Recognition of a prefoldin subunit by a minibinder

A protein surface built partly from strands poses a double chemical problem: its backbone needs hydrogen-bond partners, while the side chains around it need neighbours of matching shape and polarity. Here that surface belongs to an arthropod prefoldin subunit 5-like protein, and its partner is a minibinder of 76 residues.

Target sequence: MASKNSQQPKKVELNINDMNLYQINAIKQQLDQEIEILEKSIVDLHNAKTKFVGCYETVESFDKLPNDNQIMVPLTPSLYVPGRTVNNNEFLLDIGTGYYIERDRKSTIDYFNRKVQFLNTQMDKIVKSMQEKSAVRQSCLQRQQQLIMAQIAAQQQQQQQSSATGQPKQIPMAKS

Starting binder: MSELAEEFIEALKKAQGLSDAEVERIKKRYRENAPLAEKGIIALLWRKGPGYYIPIFLYFDSEEHLREVIEALKSQ

Predicted starting complex, target first:
């Protein structure tokens, strides 16, 4: 019996081989939704990572500037006003509770590096989960194709028999 | 000038999406540097990225210049 061979591929062997097209489509839809959510999460994490990388690059660029250095400050992307830093070694960090902490340049760079490493770790976990779900989805697609092809073959065989069954004789049934 | 500075800070709040806590820190730094404000200098916190600021001074040549910047912020 084919069911005794269900121990071949570990990832997808169970349930999928016993499912009809309706059940396979339901699982595929669920996996698509889960993968889409994970993809959106990766985009959000990547955007956050890019912002933190930009932050520490900006902090590093202040390393060679004197205190009281004149800069052009973008109040919006299209509106710049002349400004001057108060202290190239003073930064205020929002720690996420409405409180700000004052840190020097080295500690600020360390803070942003830790944020980047945390985001990398979280993205790696999501990528692993997506790989697992994609493998199951791939198996669902293969099984779906097998069932559809079997259905089509069965329909074509029936249509040929109906057309030919007038049994070429006399075609007494050709009209029915 | 404190009315004009408050108008500037409020316009900046809307343009940058600042929280009430962020605005209060800006107002606190403005008050701590009030003697420089008579010279057309506004002490501010420049938001450079998510969750961090650099303390800066902004320079305005006149009240007219500051009003022009406020109107530009409001049109954003």
């Amino acid at each position: 019996m084919a069911s005794k061979n269900s121990q071949q591929p570990k990832k997808v062997e169970l349930n999928i081989n016993d499912m009809n097209l309706y059940q396979i489509n339901a699982i595929k839809q669920q996996l698509d939704q889960e993968i889409e959510i994970l993809e959106k999460s990766i985009v959000d994490l990547h955007n956050a990572k890019t912002k933190f990388v930009g932050c520490y690059e900006t902090v590093e660029s202040f390393d060679k500037l004197p205190n009281d250095n004149q800069i052009m400050v973008p109040l919006t992307p299209s509106l710049y006003v002349p400004g001057r830093t108060v202290n190239n070694n003073e930064f205020l960090l929002d720690i996420g509770t409405g409180y700000y902490i004052e840190r020097d340049r080295k500690s600020t760079i360390d803070y942003f590096n830790r944020k980047v490493q945390f985001l990398n770790t979280q993205m790696d976990k999501i990528v692993k989960s997506m790989q697992e779900k994609s493998a199951v989805r791939q198996s669902c697609l293969q099984r779906q194709q097998q069932l559809i092809m079997a259905q089509i073959a069965a329909q074509q065989q029936q249509q040929q028999q109906s057309s030919a069954t007038g049994q070429p004789k006399q075609i007494p049934m050709a009209k029915s | 000038m404190s009315e004009l500075a408050e108008e500037f800070i409020e316009a900046l709040k809307k343009a940058q999406g600042l929280s009430d806590a962020e605005v209060e820190r800006i107002k606190k730094r403005y008050r701590e540097n009030a003697p420089l404000a008579e010279k057309g200098i506004i002490a501010l916190l420049w938001r450079k990225g998510p969750g961090y600021y650099i303390p800066i001074f902004l320079y305005f040549d006149s009240e007219e210049h500051l009003r022009e910047v406020i109107e530009a912020l409001k049109s954003q």

The binder's second strand makes backbone hydrogen bonds with target P82, R84, V86 and L92, while its first and third helices meet the target around L75. Each trial applies one or more swaps to the binder that stands as the running best. All structures and outcomes are predictions, with no measured affinities behind them.

Trial 1. G49M leaves predicted binding about the same. The glycine, in the binder's first strand, only grazes target C55, and methionine likewise only grazes T58. The added side chain seems to find no pocket to fill.

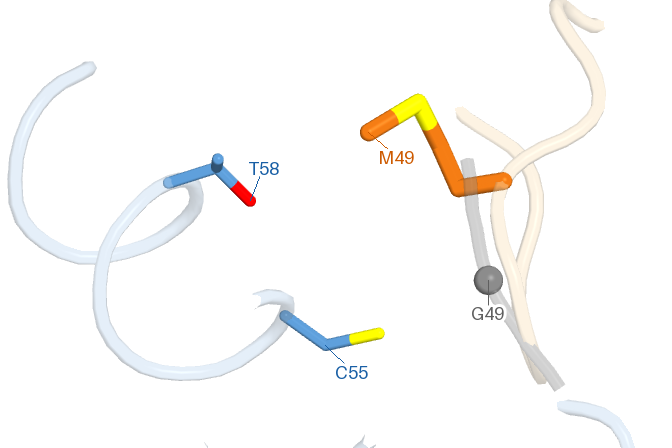
G49M beside target C55 and T58, with the old side chain gray, the new one orange and target residues blue. Dashes in these pictures mark polar contacts in a single prediction; the text goes by what most predictions agree on, which may be fewer bonds.

Trial 2. K48S scores about level with the starting design. The first-strand lysine rests against target T58, whereas serine has no lasting contact. Lysine apparently contributes little net benefit here.

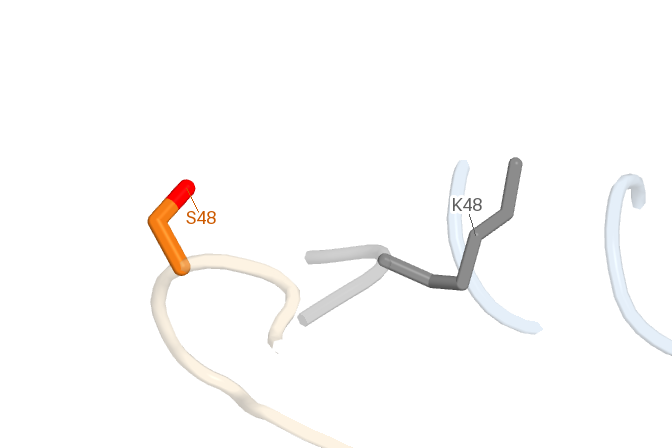
K48S, with the old binder laid onto the new pose and no target residue near enough to draw.

Trial 3. R25D, R29K and L73E together weaken predicted binding. In the binder's second helix, R25 originally lies against target Y100 and R29 brushes V86 and E90; in the third, L73 contacts target L75 and L79. The variant cannot be placed reliably, so its contacts are unknown. A carboxylate between two leucines could be costly, but no swap is isolated.

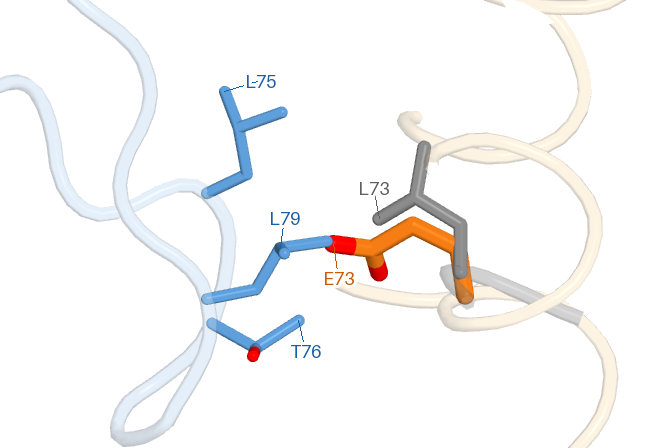
L73E near target L75, T76 and L79, with the variant laid onto the earlier design's pose.

Trial 4. F57L makes little difference to the calculation. Both second-strand residues touch target V86 and keep the backbone hydrogen bond to R84, suggesting that the aromatic ring is dispensable.

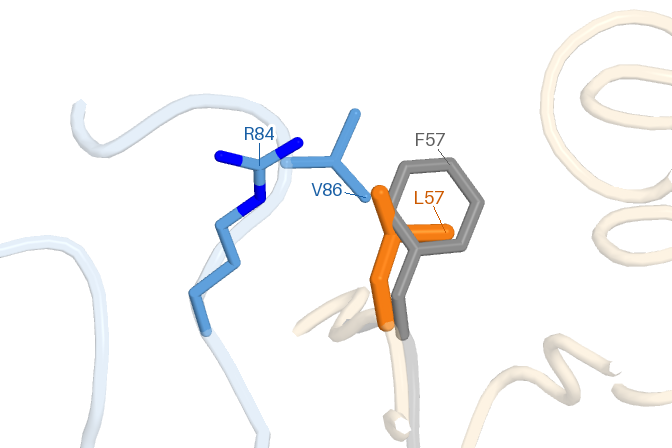
F57L with target R84 and V86.

Trial 5. L73N alone brings a predicted loss. Again no dependable pose emerges. Asparagine is close to leucine in size but polar, so the likely cost is the nonpolar contact with target L75 and L79. The starting design remains the running best.

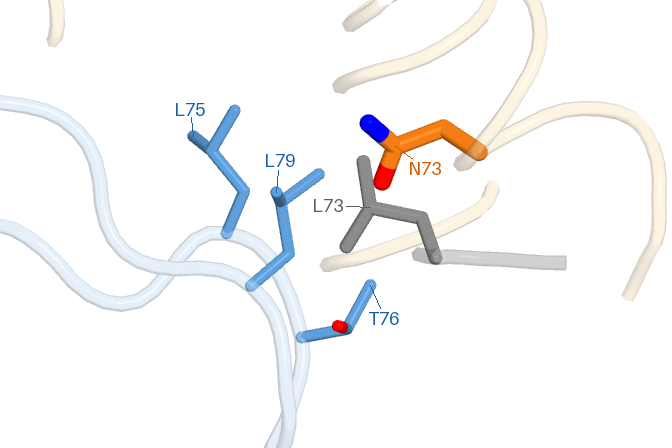
L73N with target L75, T76 and L79.

Trial 6. With Y52I, the modelled interaction gets stronger. The second-strand tyrosine contacts target C55, V59 and F112; isoleucine keeps C55 and F112 and trades V59 for F91 and L93. A compact aliphatic group probably suits this hydrophobic patch between helices and strand better than a phenol does. The swap is carried forward.

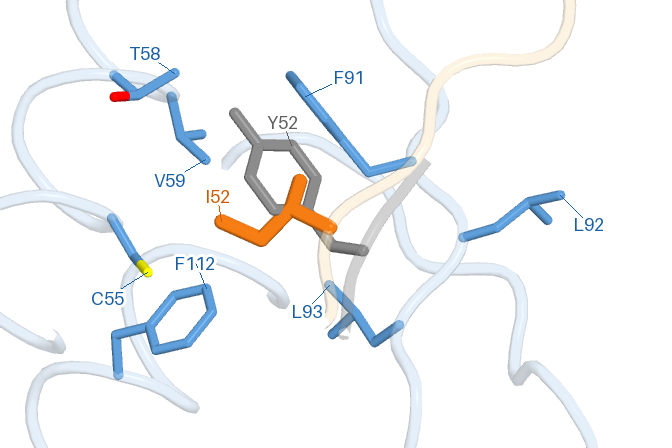
Y52I among target C55, V59, F91, L93 and F112.

Trial 7. K48I scores above the running best and is kept. Lysine's contact with target T58 gives way to glancing contacts with C55, T58 and V59, which hardly explain the gain. Since serine made no difference, removing the charge seems insufficient; a branched, nonpolar residue may also steady the binder's strand.

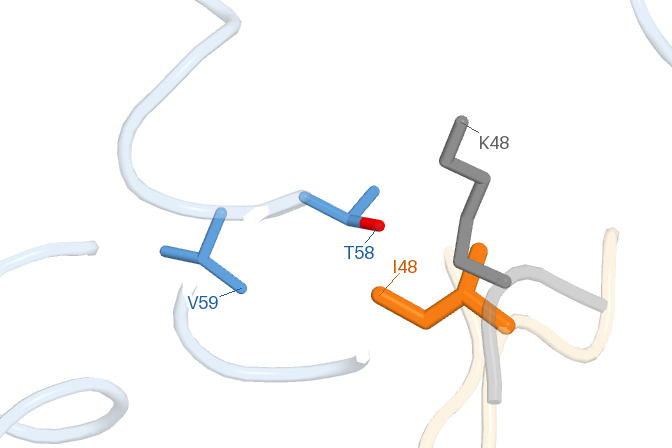
K48I beside target T58 and V59.

Trial 8. After Y59N, predicted binding is essentially unchanged. The second-strand tyrosine lies against target Q70, P82, G83 and R84 and hydrogen-bonds to R84. Asparagine retains only the backbone bond to P82, which may be what matters most at this position.

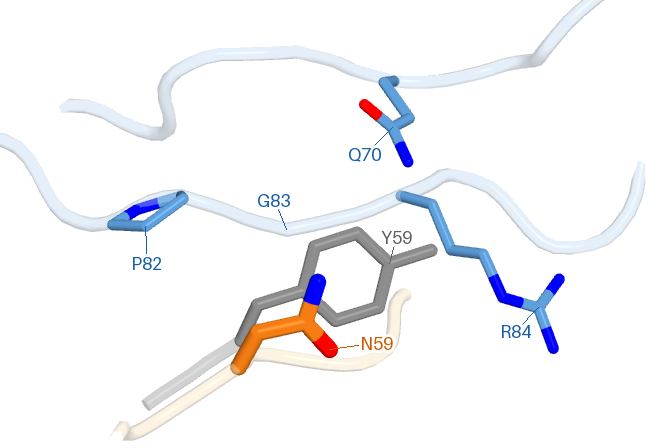
Y59N with target Q70, P82, G83 and R84.

Trial 9. V69Y is neither favored nor disfavored by the calculation. The third-helix valine touches target V81; tyrosine also reaches L75 and L79 and hydrogen-bonds to the Y80 backbone. Meanwhile the binder's second strand loses some packing against target R84 and Q70, possibly offsetting these additions.

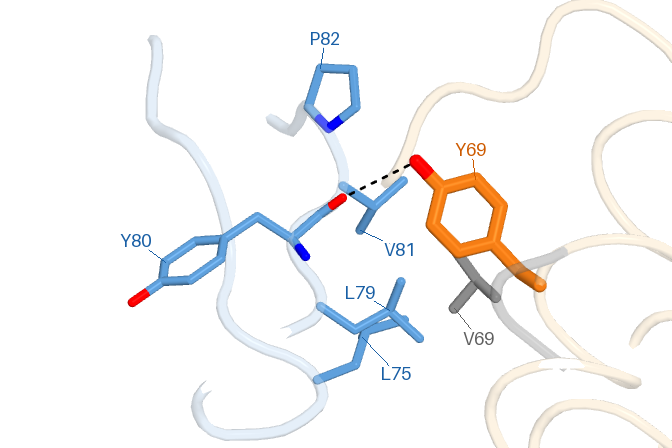
V69Y with target L75, L79, Y80, V81 and P82.

Trial 10. F8P is disfavored by the calculation. Phenylalanine in the first helix covers target L75, while proline makes no persistent contact. Proline also lacks a backbone NH, so helix disruption may compound the lost packing.

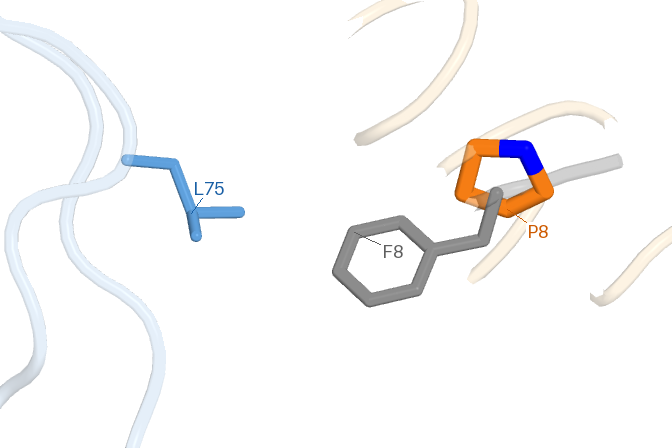
F8P beside target L75.

Trial 11. I48Y, I56L and L73Y together produce a large predicted loss. Binder Y48 settles against target T58, and second-strand L56 keeps V73 while exchanging R84 for I71 and T85. Binder Y73 trades target L79 for T76 and hydrogen-bonds to the L75 backbone, while binder Q16 loses its bond to that backbone and L12 its contact with L75. The bulkier residue at 73 may displace the first helix, although the three effects cannot be separated.

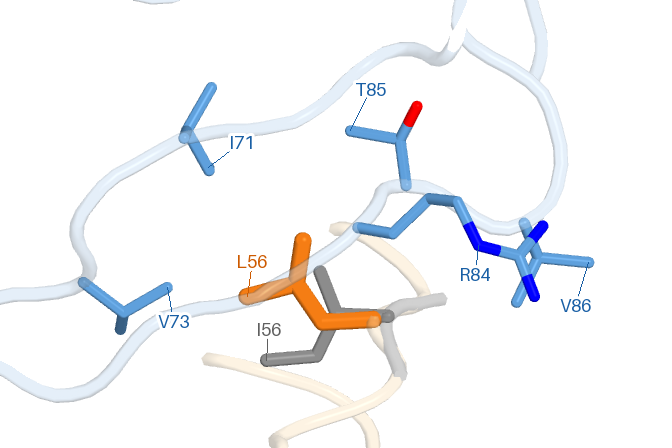
I56L with target I71, V73, R84, T85 and V86.

Trial 12. Predicted binding is stronger with L45W, which joins I52 and I48 in the running best. The first-strand leucine touches only target L92, whereas tryptophan spans F91, L92 and E102. Binder R25 also moves its salt bridge from target D94 to E102. The broad indole plausibly helps by covering more of this strand surface.

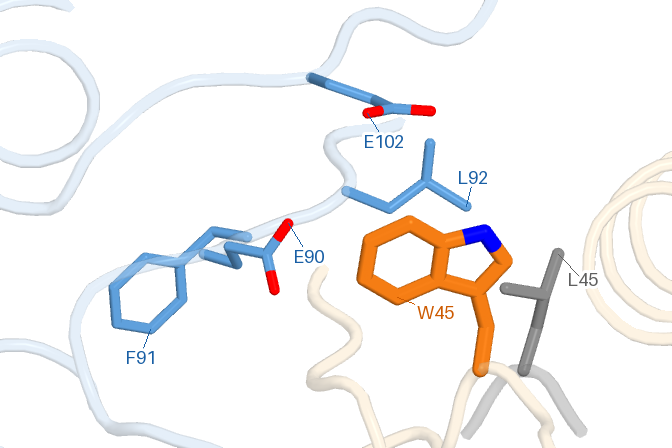
L45W with target E90, F91, L92 and E102.

Trial 13. The combination of W45F, F57Y and Y59A scores below the running best. Binder F45 retains only target L92, Y57 stops packing against R84, and A59 gives up the side-chain contacts from P82 to R84, although the backbone bonds survive. Earlier tolerance at 57 and 59 points toward the missing indole as a cause, without proving it.

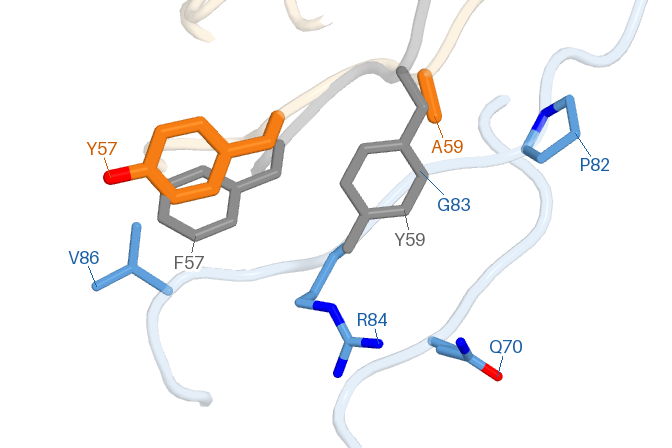
Y59A and F57Y with target Q70, P82, G83, R84 and V86.

Trial 14. V69Y, now in the presence of W45, leaves the modelled interaction about as strong as before. Tyrosine extends from target V81 to L75, L79 and Y80, again bonding to the Y80 backbone. The wider contact brings no evident advantage, and valine stays.

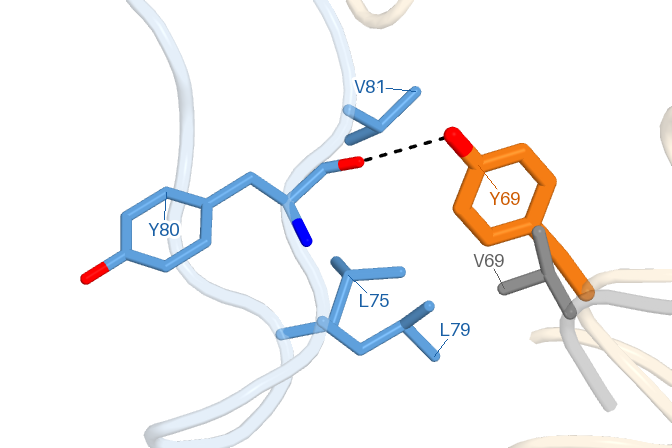
V69Y with target L75, L79, Y80 and V81.

Trial 15. L12I, R25I and F60Y jointly score on a par with the running best and are not kept. First-helix I12 only skims target L75, I25 keeps Y100 but loses L92 and the E102 salt bridge, and loop residue Y60 lets go of V81. These contacts appear expendable, unless unseen effects compensate.

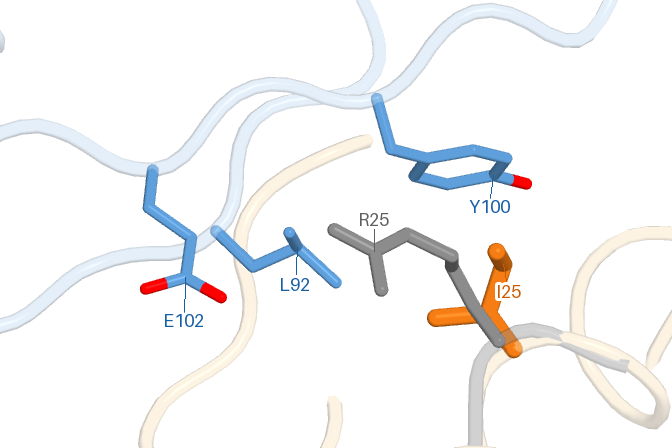
R25I with target L92, Y100 and E102.

Trial 16. R25A, I52L and F57E yield a predicted gain, and all three are kept. Binder A25 retains only target Y100, losing L92 and the E102 salt bridge. Binder L52 adds target T58 and F91 to C55, V59 and F112, and E57 preserves phenylalanine's contacts while forming a salt bridge with target R84. Elsewhere, binder R29 pairs with target E90, though binder E32 approaches the like-charged E102. Fuller packing and charge pairing are plausible contributors, but no single swap can be credited.

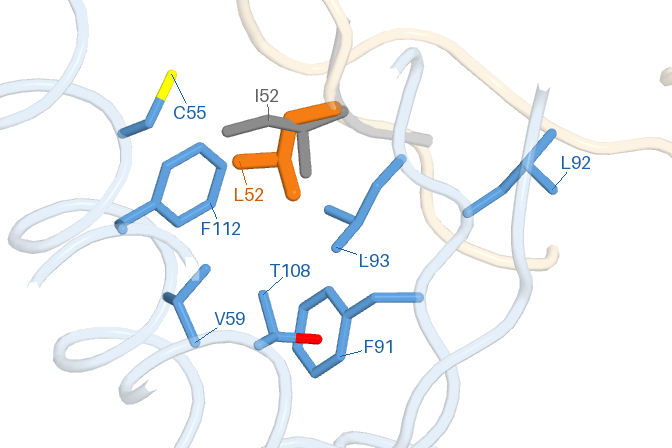
I52L among target C55, V59, F91, L93 and F112.

The overall best design carries R25A, L45W, K48I, Y52L and F57E. Its predicted binding is far stronger than that of the start, and its interface is modelled with confidence.

Final binder: MSELAEEFIEALKKAQGLSDAEVEAIKKRYRENAPLAEKGIIALWWRIGPGLYIPIELYFDSEEHLREVIEALKSQ

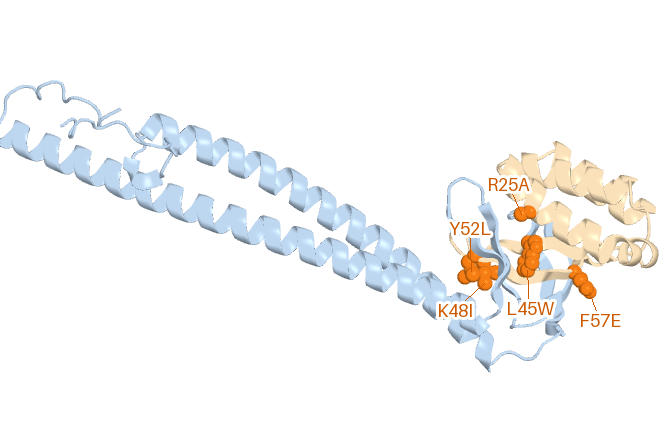
The final complex, with the target pale blue, the binder pale orange and side chains that differ from the start as orange spheres.

For this target, the predictions favor a binder whose residues 51 to 59 supply a run of backbone hydrogen bonds, supported by well-fitted nonpolar side chains. They prefer an aliphatic residue at 52 against target C55 and F112, isoleucine at 48 near T58, and tryptophan at 45 across F91 and L92. Glutamate at 57, facing target R84, is favored as part of a combination.

Around target L75 and L79, the predictions favor keeping binder F8 and L73. Proline at 8 and polar residues at 73 are best avoided, and tyrosine at 73 is suspect. Binder positions 25, 49, 59 and 69 appear more permissive, and extra contacts at 69 do not by themselves strengthen predicted binding.